# A minibinder on dynein light chain Tctex-type 3: reading the interface

Target, dynein light chain Tctex-type 3: MEEYHRHCDEVGFNADEAHNIVKECVDGVLGGEDYNQNNINQWTASIVEQSLTHLVKLGKAYKYIVTCAVVQRSAYGFHTASSCFWDTTSDGTCTVRWENRTMNCIVNVFAIAIVL
Starting binder, a 73-residue minibinder: EKFDDSDVSFNFRLKDAKFNPRELEKVREIARSEFEQFERQGYYIASIVVYRRNGDGRYDLDININLFKREEQ

Predicted complex (target, then binder):
């Protein structure tokens, strides 16, 4: 039995792998924190930087765009639908949604295949 | 300067800044799409901070956007 089940090098962008990378980054930055408007800029920058660093280390033939929003949970709520329309056959996308009692975090990864 | 009650921090980051013009158009469309969903819910842009780095012939582009929810009058 081969030791890898979902090998995106053969079929393209591995969204599950990217999801796990981003989730770990978000957990590391926001875990145990409550919403604080003085920190959200630092938090989003940290999440994006760490996510990009780990994605690039995969050594895949992609350029990455990462977006991160941290939004306070409130009585009037914030409703998000994925508004990503990036959908090509060679490119990939991944959305990570995270929340706790006081805030939501939404991270999108857009992978652009490097064409030779 | 401090803005009252920034409700959302949105960070938009590119790795490998040798993006061609077509790829940069895609970047602009992503940013527009993300902003429009906030604007539809009553947010507006309070500030935009743009960073550019050069590392060994490559550039990172980092855009930080702060959004406030429009207060009812």
């Amino acid at each position: 039995m081969e030791e890898y089940h979902r090998h995106c090098d053969e079929v393209g962008f591995n969204a599950d792998e990217a999801h796990n990378i981003v989730k770990e980054c978000v957990d590391g930055v926001l875990g145990g924190e409550d919403y604080n408007q003085n920190n959200i800029n630092q938090w989003t920058a940290s999440i994006v930087e760490q996510s990009l660093t780990h994605l690039v280390k995969l050594g895949k033939a992609y350029k990455y765009i990462v977006t991160c929003a941290v939004v306070q949970r409130s009585a009037y709520g914030f409703h998000t639908a994925s508004s990503c329309f990036w959908d090509t056959t060679s490119d990939g996308t991944c959305t990570v949604r995270w929340e706790n009692r006081t805030m939501n975090c939404i991270v999108n990864v857009f992978a652009i295949a490097i064409v030779l | 300067e401090k803005f009252d009650d920034s409700d959302v921090s949105f960070n938009f980051r590119l790795k490998d800044a040798k993006f061609n013009p077509r790829e940069l158009e895609k970047v602009r469309e992503i940013a527009r799409s993300e902003f429009e969903q906030f604007e539809r819910q009553g947010y507006y842009i309070a500030s935009i901070v743009v960073y550019r780095r050069n590392g060994d012939g490559r550039y990172d582009l980092d855009i930080n956007i702060n959004l406030f929810k429009r207060e009812e009058q």

## The binding site

The binder's strand 1 lay along a target strand, with backbone hydrogen bonds pairing S9, N11 and R13 with the target's V70, C68 and V66. The side chains of S9, N11 and R13 met a target helix (I40, N41, T44, V48, E49, L52), while those of V8, F10, F12 and L14 met the strand (V71, T67, I65). Helix 1 of the binder added contacts with the target's K63, W86, F110, F78 and A69.

All of these structures are models, and every effect on binding is a prediction drawn from them, not a measurement. Each variant was compared with the parent sequence, the best design so far; only a variant predicted to be better became the new parent.

## Strand 1 along the target's strand and helix

The first variant carried F10D and R13M, both in strand 1. Together they were expected to hurt binding badly. In the parent sequence, F10 packed on the target's T67, and R13 packed on V48 and L52 and formed a salt bridge with E49. The model gave no dependable placement for the new side chains. A likely reason is charge: aspartate put one where a greasy ring had been, and methionine removed the one that paired with E49.

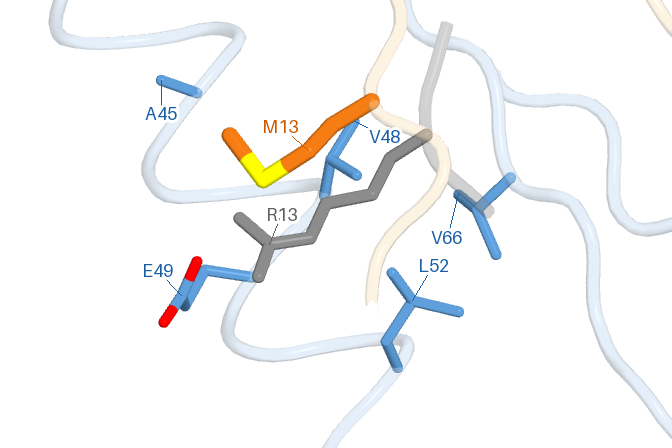
R13M in close-up, with the old side chain gray, the new one orange and the target's A45, V48, E49, L52 and V66 blue. These views use one predicted model apiece and draw its polar contacts as dashes; only those that persist from model to model count as bonds in the text.

The next variant combined F12Y and D16Y in strand 1 with K69R in strand 3. The computed effect was strongly unfavorable. F12 had packed on the target's I65 and T67, D16 had only a slight contact with K63, and K69 had no steady one. The variant's contacts could not be read reliably. Tyrosine's hydroxyl may have suited the greasy spot beside I65 poorly, but the three replacements were not separated.

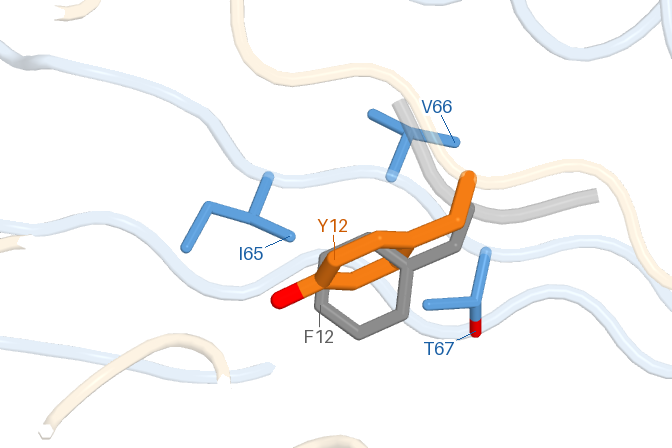
F12Y in close-up, with the target's I65, V66 and T67.

V8I, in strand 1, was then paired with F38L, in helix 1. A predicted loss followed, plain but not among the largest. V8 had packed on the target's V71, and F38 on A69 and F78. Again the new contacts were uncertain. Isoleucine is bulkier than valine and leucine lacks an aromatic ring, so either change could have disturbed the fit.

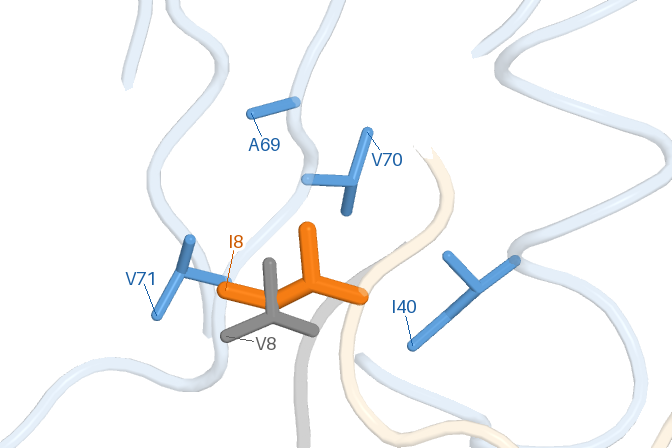
V8I in close-up, with the target's I40, A69, V70 and V71.

D7V and D16F came next, both in strand 1. The modelled interaction got much weaker. Neither aspartate had been a major contact: D7 sat lightly against Y35, I40 and the V70 to Q72 stretch, and D16 touched K63 only slightly. Losing D16's negative charge near the positive K63 may have contributed, but such light contacts do not explain so large a loss.

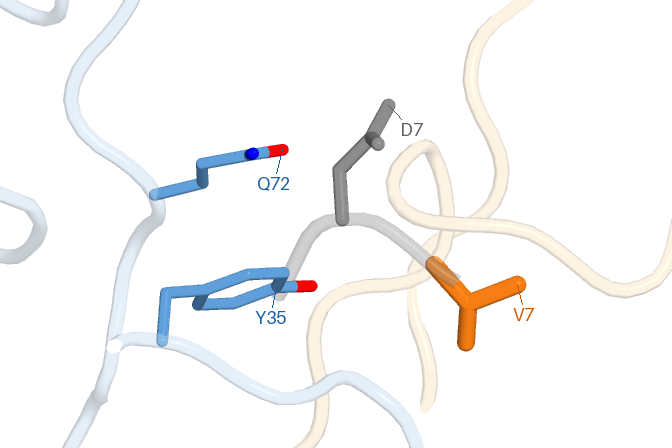
D7V laid onto the earlier design's pose, with the target's Y35 and Q72.

## Strand 1 and helix 1 together

The following variant held F10M and L14M in strand 1 and E29Y in helix 1. It was predicted to bind about as well as the parent sequence, which was kept. M10 packed on the target's A69 instead of T67, M14 stayed on I65, and Y29 gained packing on W86. K15 also gained a salt bridge with E49, while F12 lost its packing on I65 and S33 lost its packing on F85. Gains and losses may simply have balanced.

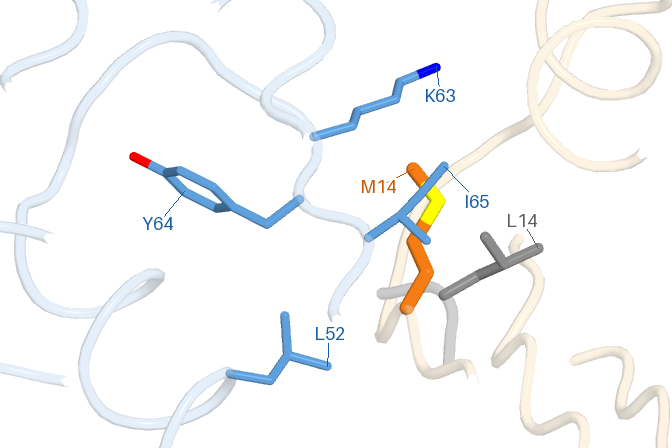
L14M in close-up, with the target's L52, K63, Y64 and I65.

E23W in helix 1 and Y43L in strand 2 were tried together. They were computed to be highly unfavorable. E23 had formed a salt bridge with the target's K63, and Y43 had packed on F78. No trustworthy new contacts emerged. Tryptophan cannot replace glutamate's charge opposite K63, which may account for part of the loss.

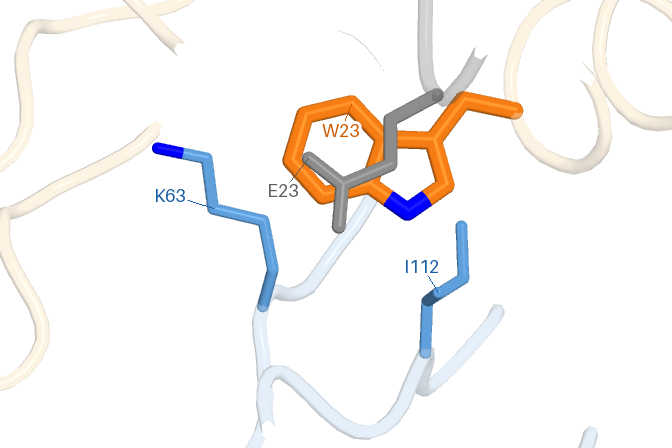
E23W in close-up, with the target's K63 and I112.

Another variant joined D7A and F12Y in strand 1 to E23R in helix 1. A large predicted loss resulted. The parent's E23 had paired with the target's K63, and F12 had packed on I65 and T67; D7 had made only light contact. The placement of all three new residues was unreliable. Arginine at 23 would have set positive charge against positive charge, a plausible cause, though not an isolated one.

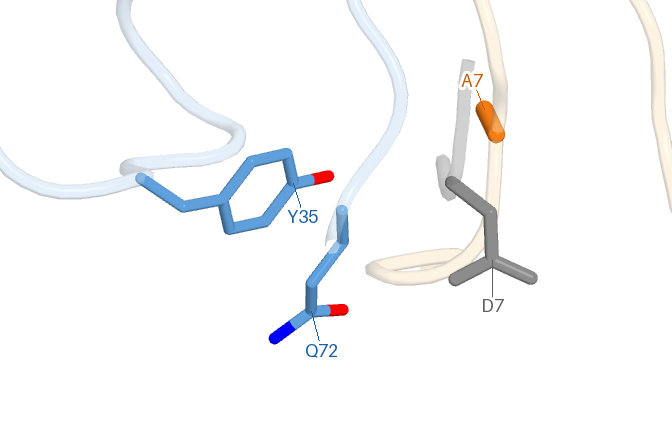
D7A laid onto the earlier design's pose, with the target's Y35 and Q72.

R13W was combined with D16Y, both in strand 1. This pair was expected to hurt binding, though less than the worst variants. R13's salt bridge with the target's E49 and its packing on V48 and L52 were at stake, along with D16's faint contact with K63. The new arrangement was not modelled dependably. Tryptophan offers bulk but no charge for E49, a probable weakness.

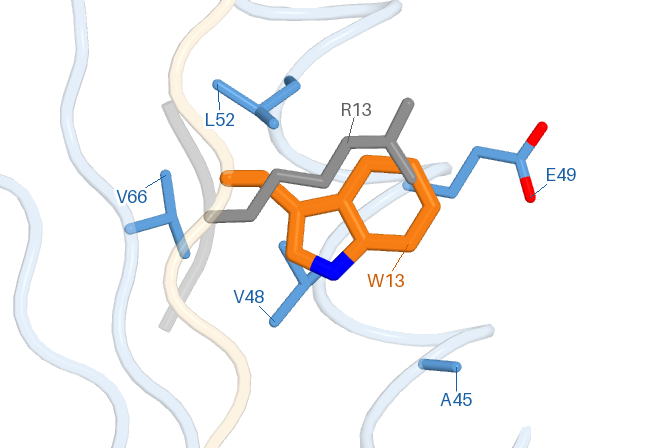
R13W in close-up, with the target's A45, V48, E49, L52 and V66.

D7H, in strand 1, was paired with I30Y, in helix 1. The modelled interaction got weaker. I30 had packed on the target's W86 and F110, whereas D7 had only brushed its neighbors. With no reliable new placement, the contacts leave the cause open; tyrosine's larger, more polar side chain may have fitted I30's pocket poorly.

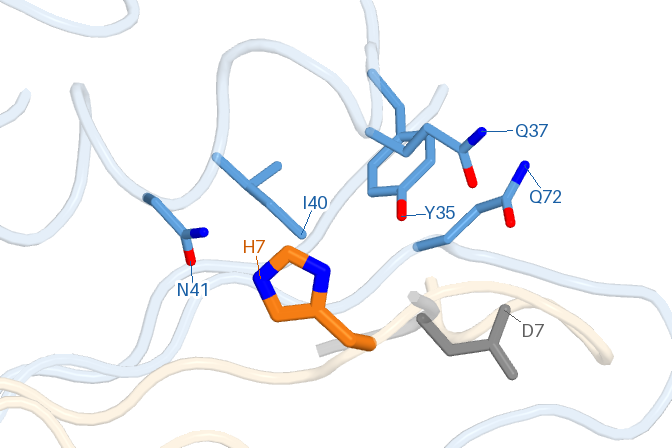
D7H laid onto the earlier design's pose, with the target's Y35, Q37, I40, N41 and Q72.

## Strand 1 against the target's helix

S9A and F12M, both in strand 1, formed the next variant. They were computed to be favorable, and both were carried into the new parent sequence. S9's side chain had hydrogen bonded to the target's N41, T44 and the backbone of I40. A9 gave those up but kept its packing on I40 and N41 and its backbone pairing with V70. M12 still packed on I65 and T67. Alanine may have suited the greasy side of I40 better than a polar serine, but the two replacements were not tested apart.

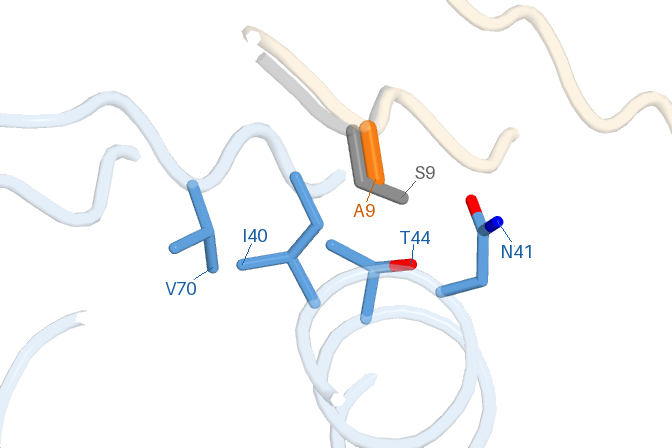
S9A in close-up, with the target's I40, N41, T44 and V70.

From this parent, R13K in strand 1 was tried with I45S in strand 2. The pair brought a predicted loss. K13 kept the packing on the target's V48 and L52 and the backbone pairing with V66, and showed a salt bridge with E49 that was absent from this parent's model. Residue 45 touched nothing on the target before or after. The contacts therefore do not explain the result.

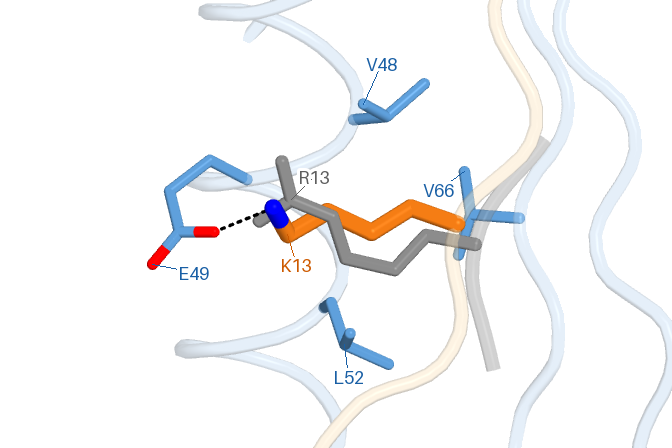
R13K in close-up, with the target's V48, E49, L52 and V66.

R13K returned alongside K15R in strand 1 and F38M in helix 1. This combination too was expected to hurt. K13 and R15 both formed salt bridges with the target's E49, and R15 added a hydrogen bond to T53. M38, however, lost the packing on F78 and kept only a trace of contact with A69. Loss of an aromatic ring beside F78 may have outweighed the new polar contacts.

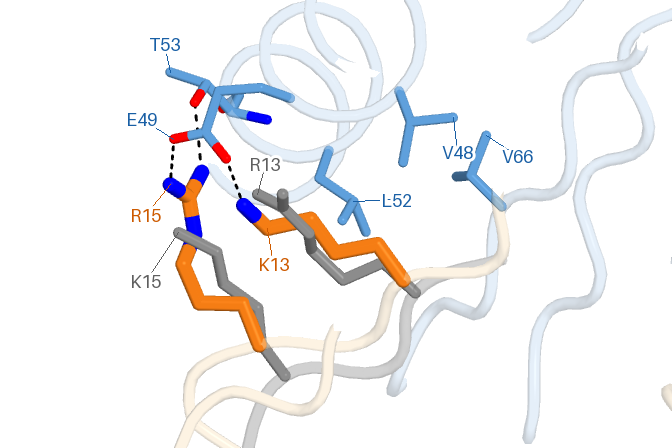
R13K and K15R in close-up, with the target's V48, E49, L52, T53 and V66.

D7R and R13K, both in strand 1, came next. No real change was predicted, and neither was kept. D7's backbone had hydrogen bonded to the target's Y35; R7 packed on I40 instead. K13 again packed on V48 and L52 and bridged to E49. Lysine carries the same charge as arginine, which may be why the swap at 13 was tolerated here.

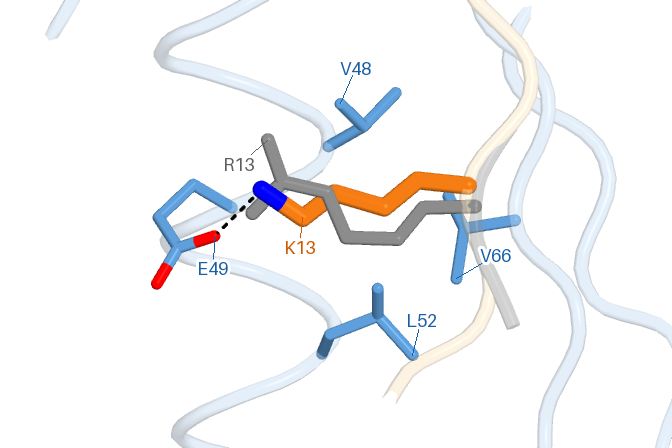
R13K in close-up, with the target's V48, E49, L52 and V66.

## Strand 1 and the residues beyond the contact surface

F10A and N11M, neighbors in strand 1, were then combined. The computed effect was severely unfavorable. F10 had packed on the target's T67 and A69, and N11 on T44 and V48. The model did not place the replacements reliably. Alanine is far smaller than phenylalanine and may have left T67 and A69 poorly covered.

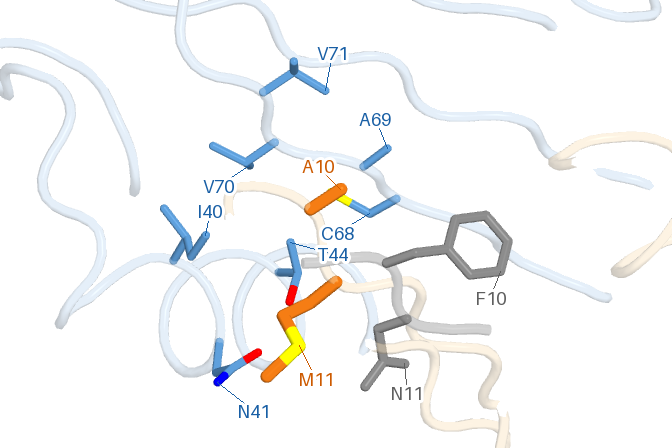
N11M and F10A laid onto the earlier design's pose, with the target's I40, N41, T44, C68, A69, V70 and V71.

The next variant carried V8A in strand 1, G55K in strand 2 and F68Q in strand 3. A large predicted gain followed, and all three entered the parent sequence. A8 still packed on the target's V71. Positions 55 and 68 had no steady target contact before or after, and E23 lost its packing on K63. Alanine's smaller size may have eased the fit at V71, but the contacts do not account for the size of the gain.

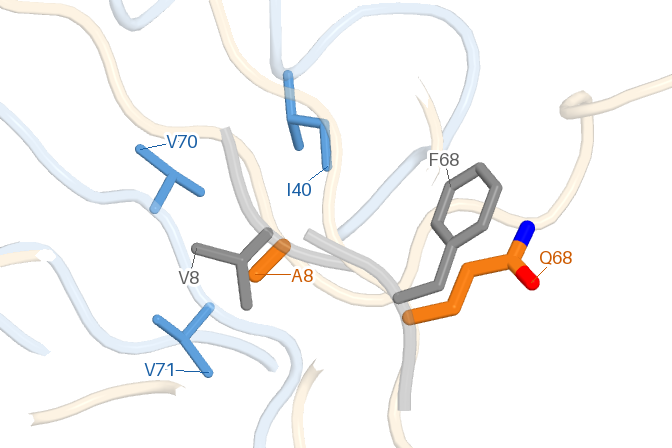
V8A and F68Q in close-up, with the target's I40, V70 and V71.

D5L, in the loop before strand 1, was tested with F10L and R13L. The modelled interaction got far weaker. D5 had hydrogen bonded to the target's Q37, F10 had packed on T67, and R13 had bridged to E49. None of the new contacts was dependable. Leucine is uncharged, so the lost partner for E49 is a likely contributor.

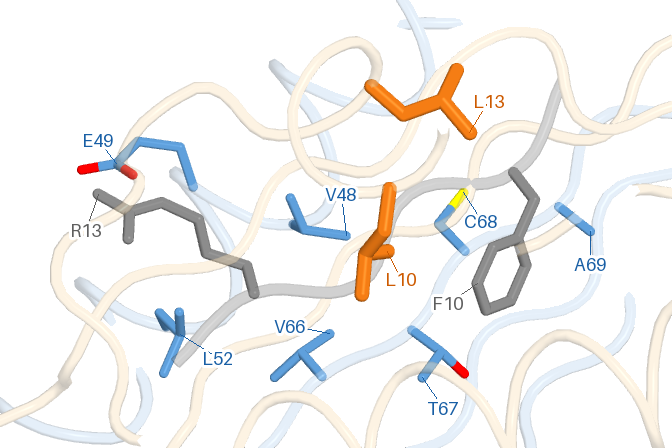
R13L and F10L laid onto the earlier design's pose, with the target's V48, E49, L52, V66, T67, C68 and A69.

## Helix 1 beside N108 and A81

E34Q and Q37L, both in helix 1, were paired. They were predicted to leave binding about the same, so the parent sequence stood. Q34 lost E34's hydrogen bond to the target's N108, keeping only a faint contact. L37 exchanged a side-chain hydrogen bond to the backbone of A81 for packing on A81. That greasy contact may have offset the lost polar ones.

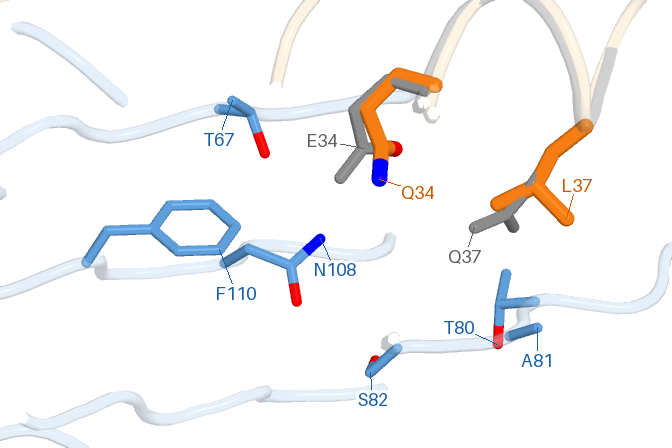
Q37L and E34Q in close-up, with the target's T67, T80, A81, S82, N108 and F110.

## The resulting design

The best design carried V8A, S9A, F12M, G55K and F68Q, and was predicted to be far better than the start: EKFDDSDAAFNMRLKDAKFNPRELEKVREIARSEFEQFERQGYYIASIVVYRRNKDGRYDLDININLQKREEQ

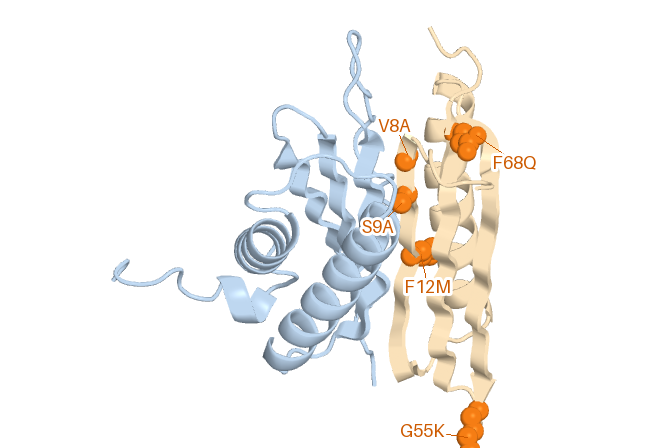
The whole final complex, with the target pale blue, the binder pale orange and the side chains that differ from the start shown as orange spheres.

## What this target wants from a binder

The predictions favor a strand that pairs with the target's V66, C68 and V70 and keeps small, greasy side chains at 8 and 9, near V71 and I40. Position 12 did well with methionine over I65 and T67, while tyrosine appeared only in losing combinations. At position 10, phenylalanine is the safest choice: methionine was tolerated once, but aspartate, alanine and leucine all came with large predicted losses.

Position 13 calls for a positive charge near E49. Methionine, tryptophan and leucine all accompanied losses, and lysine never improved on arginine. On helix 1, the predictions favor a negative residue at 23, facing K63, and phenylalanine at 38, facing A69 and F78. Positions 34 and 37 looked more forgiving.

Avoid large aromatics at 16, which failed in every combination tried, and be wary of changing D7, where only arginine came through without a predicted loss. Since replacements were always made in groups, these are leanings, not proofs for single residues.